# Editing a minibinder against a Bacillota glyoxalase

The target was a glyoxalase from Bacillota.

Target sequence: MYDKLTIKAFLDNQLKLFPEKVAEDEQEAAEFLEDVCATVCKNKKEVMEYLEDAMDISGMSEEEILSSEEVFAIGDGRYLIVEG

Starting binder: SRELERSSFALRPNARVEGILVRTLRGKKGWRITIVVRYIDENGERRMFVAQIDVAEENVEELRRRVREEARDLPEEVREALRRVVERILRLIQ

Predicted complex (target, then binder):
Amino acid sequence: MYDKLTIKAFLDNQLKLFPEKVAEDEQEAAEFLEDVCATVCKNKKEVMEYLEDAMDISGMSEEEILSSEEVFAIGDGRYLIVEG
Amino acid sequence: SRELERSSFALRPNARVEGILVRTLRGKKGWRITIVVRYIDENGERRMFVAQIDVAEENVEELRRRVREEARDLPEEVREALRRVVERILRLIQ
């Protein structure tokens, strides 16, 4: 399950993944995030470790990786990763 | 610029299917395909269908079977729209 801050981060920024909104409210956002098994990382180090396993990030700086379309800053130091 | 290939698109195929969103992500050994369908069910209620399917580079045609199975219980108009979307996806990633 995803907390309210995580859901808000997706709702506010989802257009970087899709040309139109996937979710119009918290319920739809929670449903989508669960269906794609989105991952919450506790900090930047976890983001780096997670993405290195999932994608080819060689040659990318930390700033470039954290700016990836799949990475959503939650606002409290955590990050949401949506690979879809 | 990132090394991985990404694309997305949206369709509004008919009044019952309010929208279909697709995102394709090229991975190391194939593709991850995300399809989101927003539709109106038989009771007039808004619904969301999400499929996230990984297909191997050498067997992308498996996408047809995987989507058909996951969508088997959806209304016919939605299943018809998904069949067309799958063909469009296959043209994009092949």
């Amino acid at each position: 399950m995803y907390d309210k801050l995580t859901i808000k981060a997706f709702l506010d920024n989802q257009l970087k993944l899709f040309p139109e909104k996937v979710a119009e409210d918290e319920q739809e956002a929670a449903e989508f995030l669960e269906d794609v098994c989105a991952t919450v990382c506790k900090n930047k180090k976890e983001v780096m470790e997670y993405l290195e396993d999932a994608m080819d990030i060689s040659g990318m700086s930390e700033e470039e990786i954290l700016s990836s379309e799949e990475v959503f800053a939650i606002g409290d130091g955590r990050y949401l990763i949506v690979e879809g | 610029s990132r090394e991985l290939e990404r694309s997305s698109f949206a369709l509004r195929p008919n009044a019952r299917v309010e929208g279909i969103l697709v995102r394709t992500l090229r991975g190391k050994k194939g593709w991850r395909i995300t399809i989101v369908v927003r539709y109106i069910d038989e009771n007039g209620e808004r619904r969301m269908f999400v499929a996230q399917i990984d297909v191997a580079e050498e067997n992308v045609e498996e996408l047809r079977r995987r989507v058909r199975e996951e969508a088997r219980d959806l209304p016919e108009e939605v299943r018809e729209a998904l069949r067309r979307v799958v063909e469009r996806i296959l043209r994009l990633i092949q």

Every structure and binding outcome here was predicted by computation, and none was measured.

## R23T

On the binder's second strand, Arg23 formed salt bridges with target Glu69 and Glu70, lay against Leu17, Phe18 and Gly84, and hydrogen-bonded to the backbones of Leu17 and Gly84. The threonine mutant ranked far lower than the parent sequence, here the starting design. It could not be placed reliably on the target, probably because threonine lacks both the reach and the charge for those contacts.

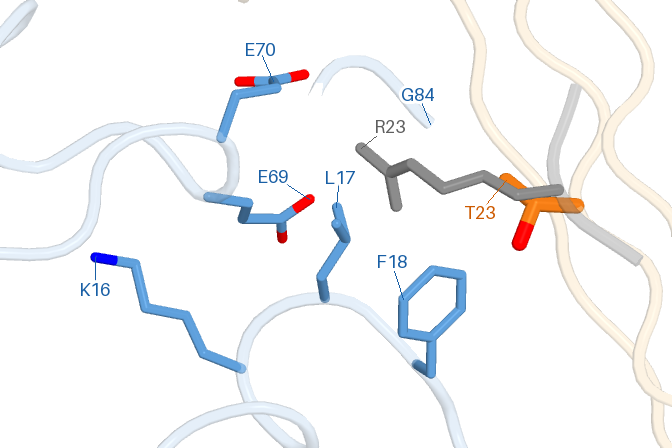
R23T, with the old side chain gray, the new one orange, and target residues including Leu17, Glu69 and Glu70 blue. Throughout, dashed lines are the polar contacts of just the one model drawn; a bond that most other predictions lack is treated as absent in the text.

## R23K

Lysine kept the positive charge that binder Arg23 had offered the two target glutamates. This mutant scored below the parent sequence. Lys23 still met target Leu17, Gly84 and Glu69, but lost Phe18, Glu70 and both backbone hydrogen bonds. Charge alone apparently could not replace arginine's broad guanidinium group.

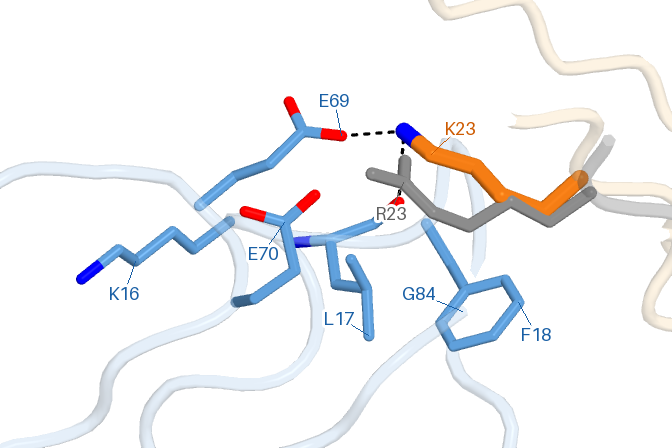
R23K beside target Leu17, Phe18, Glu69, Glu70 and Gly84.

## R23E

Glutamate reversed the charge that binder Arg23 presented to target Glu69 and Glu70. The result ranked far lower, with no dependable binding arrangement. Repulsion among the carboxylates was a likely cause.

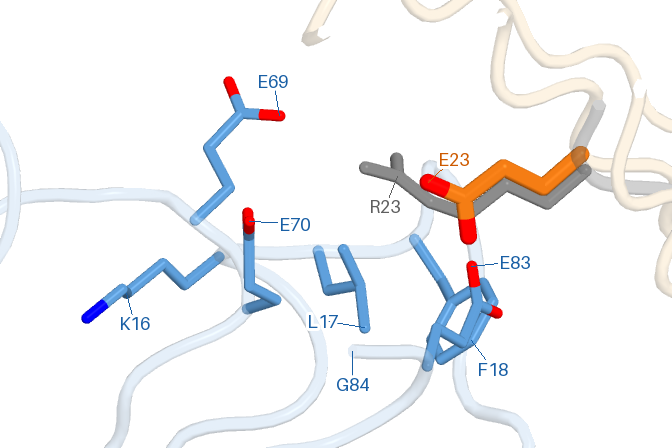
R23E near target Glu69, Glu70 and Glu83.

## E3I/K28R/M48R

In the binder's loops, Glu3 had no steady partner, while Lys28 grazed target Glu52, Asp53, Met55 and Asp56. Binder Met48, on the fourth strand, rested against target Val22, Glu28 and Glu31. Changing all three gave a mutant that scored below the parent sequence. Its placement was uncertain, and no single edit could be blamed.

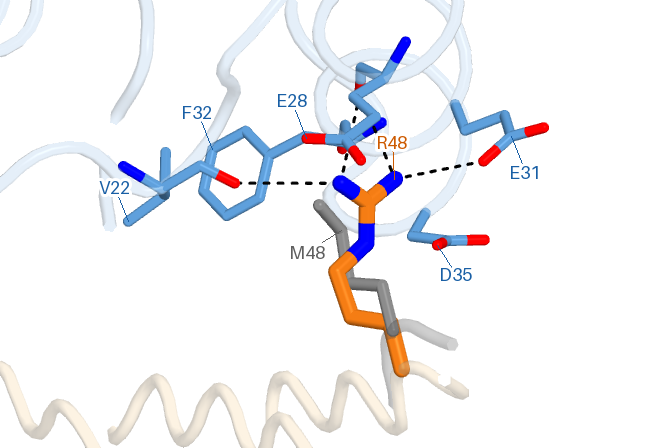
M48R among target Val22, Glu28 and Glu31.

## R23P

Proline replaced binder Arg23, which spanned target Leu17, Phe18, Glu69 and Glu70. The mutant ranked far lower, and no convincing complex emerged. Besides removing arginine's contacts, proline lacks a backbone NH and may have disturbed the strand.

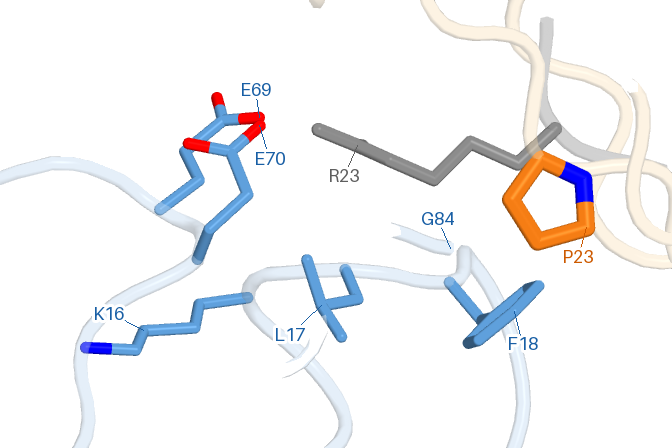
R23P laid onto the earlier design's pose, near target Leu17, Phe18, Glu69 and Glu70.

## A10G/L25I/R32K

These edits fell on three binder strands, where Ala10 touched target Glu20, Leu25 brushed target Glu70 and Glu83, and Arg32 formed a salt bridge with that same Glu83. Together they scored below the parent sequence, without a reliable pose. Glycine may have loosened the first strand, but the edits were never tested separately.

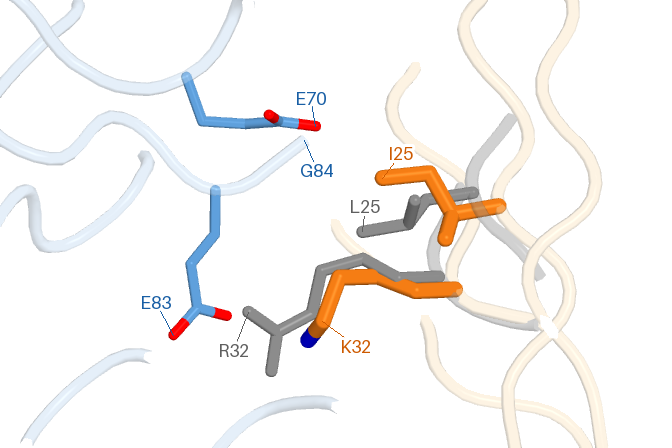
L25I and R32K beside target Glu70, Glu83 and Gly84.

## E3G

Binder Glu3, in the N-terminal loop and without a lasting target contact, became glycine. The mutant ranked higher and became the parent sequence. Gly3 had no steady partner either, so the contacts did not explain the gain.

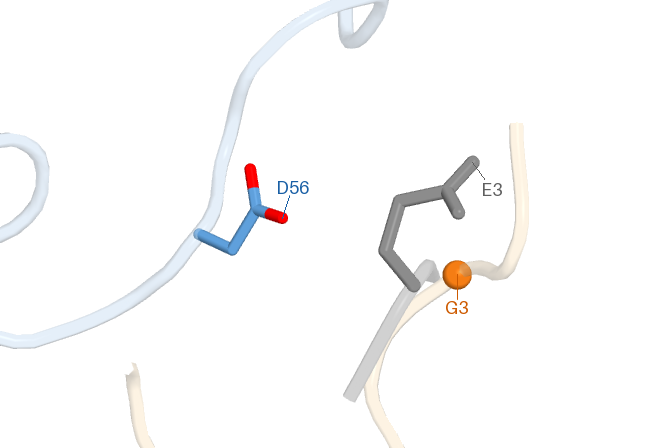
E3G with target Asp56.

## F9V/L21M/R38F

Binder Phe9 skimmed target Pro19, and binder Leu21 lay against target Phe18, Glu20 and Val22. On the binder's third strand, Arg38 hydrogen-bonded to the backbone of target Val22 and paired with Glu28. The triple mutant scored far below the parent sequence and could not be positioned with confidence. Disturbing neighbouring contacts at once may have been costly, though each edit's share was unclear.

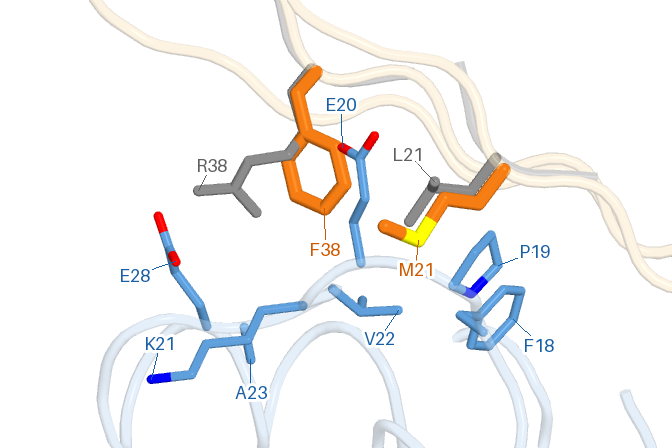
L21M and R38F laid onto the earlier design's pose, near target Phe18, Glu20, Val22 and Glu28.

## R38F

Now phenylalanine alone replaced binder Arg38, the partner of target Val22 and Glu28. This mutant ranked lower. Phe38 leaned on target Val22 without the hydrogen bond or salt bridge, and binder Met48 lost its packing against target Val22 and Glu28. The cost plausibly came from polar contacts that nothing replaced, or from the ring unsettling its neighbour.

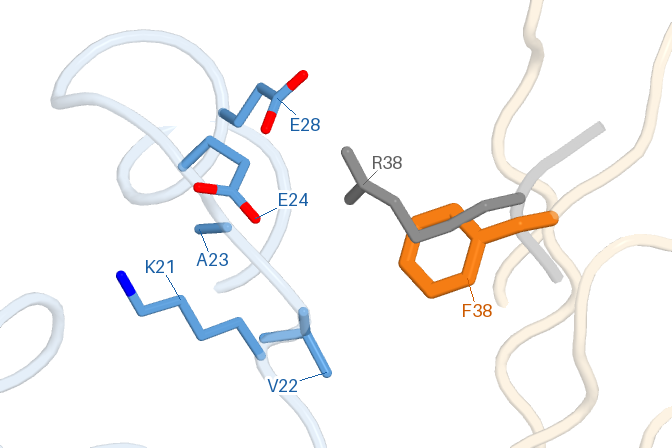
R38F beside target Val22 and Glu28.

## G27K

Binder Gly27, a loop residue with no consistent target contact, became lysine. The mutant scored above the parent sequence, and the edit was kept alongside E3G. Lys27 hydrogen-bonded to the backbone of target Ala54 and formed a salt bridge with Glu83, against which binder Leu25 now also packed. A long, positive side chain seemed to let this loop reach an acidic patch.

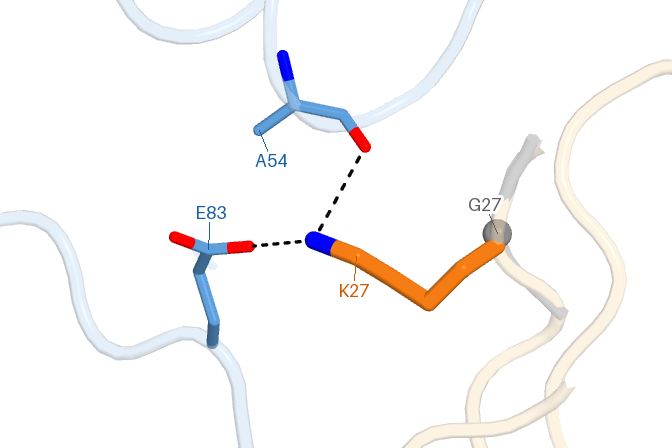
G27K with target Ala54 and Glu83.

## R2P

Proline replaced binder Arg2, which by now only brushed target Asp56 from the N-terminal loop. The mutant ranked about level, and the edit was dropped. Pro2 rested against target Gly59, and the lost charge appeared to matter little here.

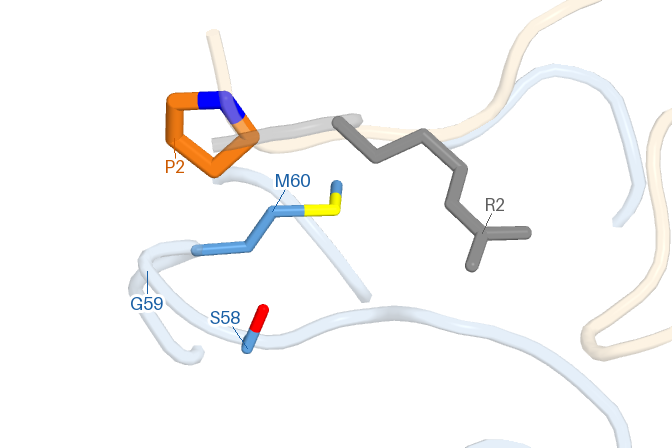
R2P near target Ser58, Gly59 and Met60, with the old binder laid onto the new pose.

## Q52A

On the binder's fourth strand, Gln52 touched target Val36 and hydrogen-bonded to the backbone of Glu83. Trimmed to alanine, it gave a mutant that ranked far higher and became the parent sequence. Ala52 kept the Val36 contact. Binder Arg32 exchanged its salt bridge with target Glu83 for a hydrogen bond to the Val36 backbone, while binder Lys28 gained packing and a backbone-to-backbone hydrogen bond with target Ala54. The smaller side chain may have let the surfaces settle closer together.

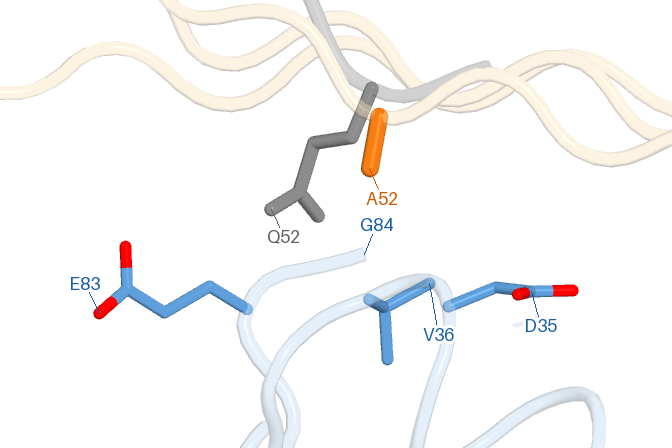
Q52A beside target Asp35, Val36, Glu83 and Gly84.

## L4I/S8A/M48R

Binder Leu4 lay against target Met55, binder Ser8 skimmed target Leu17 and Pro19, and binder Met48 now only grazed target Val22, Glu28 and Glu31. This mutant scored above the parent sequence, so all three edits were carried forward.

Ile4 reached target Met60 as well as Met55, while Ala8 remained peripheral. Arg48 formed salt bridges with target Glu28 and Glu31 and hydrogen-bonded to the backbones of Val22 and Glu28. Both packing and charge pairing could have helped, but neither was isolated. M48R had also appeared in a lower-ranked mutant, so the accompanying edits or the parent sequence evidently mattered.

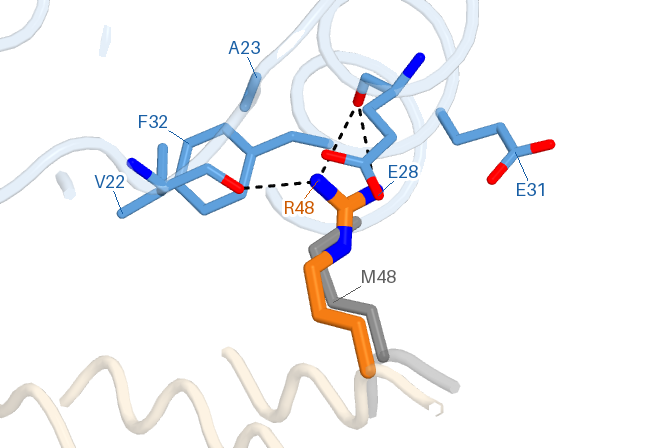
M48R with target Val22, Glu28 and Glu31.

## L92I

Leu92, in the binder's second helix, had no steady contact with the target. Its isoleucine mutant scored about the same and was not kept. Ile92 also stayed off the interface, which probably explained the indifference.

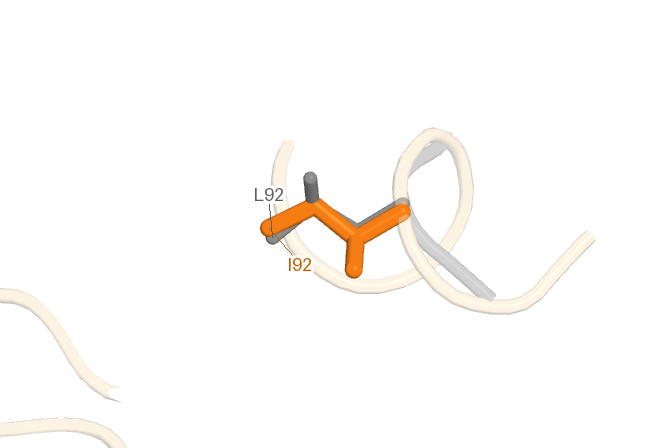
L92I, with no target residue close enough to be drawn.

## V85A

Alanine replaced Val85, another residue of that binder helix without a target partner. The ranking was essentially unchanged, and the parent sequence stood. Ala85 found no partner either, and the loss of a hydrogen bond from binder Thr34 to target Gly84 had no evident cost.

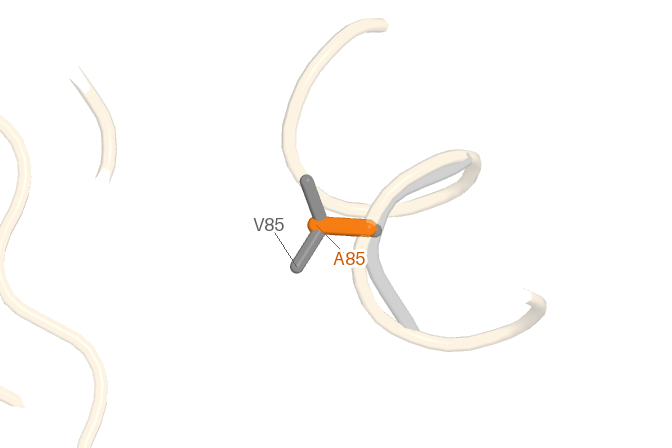
V85A, with no target residue near enough to show.

## R38S

Serine replaced binder Arg38, which still engaged the target's Val22 backbone and Glu28. The mutant ranked on a par with the parent sequence, which was retained. Ser38 made no steady contact, and binder Arg48 lost its salt bridge with target Glu28. Arg48's remaining bonds to this patch may have made Arg38 dispensable, or a small serine may simply have been less disruptive than phenylalanine.

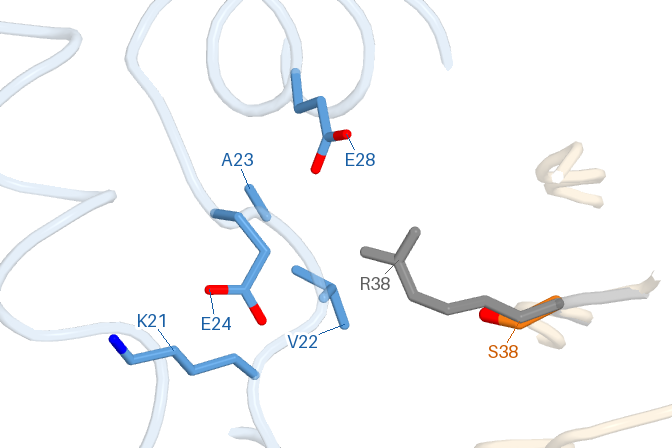
R38S near target Val22 and Glu28.

## E3G/L4I/S8A/G27K/M48R/Q52A

The best design carried these six edits. It ranked far higher than the start, and its interface was predicted with confidence.

Final binder: SRGIERSAFALRPNARVEGILVRTLRKKKGWRITIVVRYIDENGERRRFVAAIDVAEENVEELRRRVREEARDLPEEVREALRRVVERILRLIQ

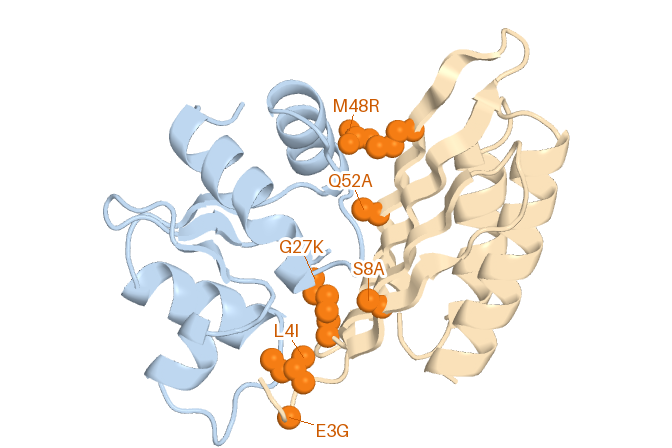
The whole final complex, with the target pale blue, the binder pale orange, and side chains that differ from the start as orange spheres.

## What this target wanted from a binder

The predictions favored long, positive side chains that could reach the target's glutamates and exposed backbone. Binder Arg23, facing target Glu69 and Glu70, was the clearest case, since even lysine ranked lower. Binder Lys27 helped at target Glu83, and binder Arg48 engaged target Glu28 and Glu31, with Arg38 beside it apparently optional in the final design. Binder Arg6 and Arg12 added salt bridges but were never varied.

Nonpolar packing completed the modelled interface: binder Ile4 and Leu25 at target Met55, binder Leu21 at target Phe18, and binder Val50 at target Phe32. The predictions strongly favored a small alanine over glutamine at binder position 52, against target Val36, and also preferred glycine to glutamate at binder position 3. They argued against a short, acidic or proline residue at binder position 23 and, at least alongside Met48, against phenylalanine at 38.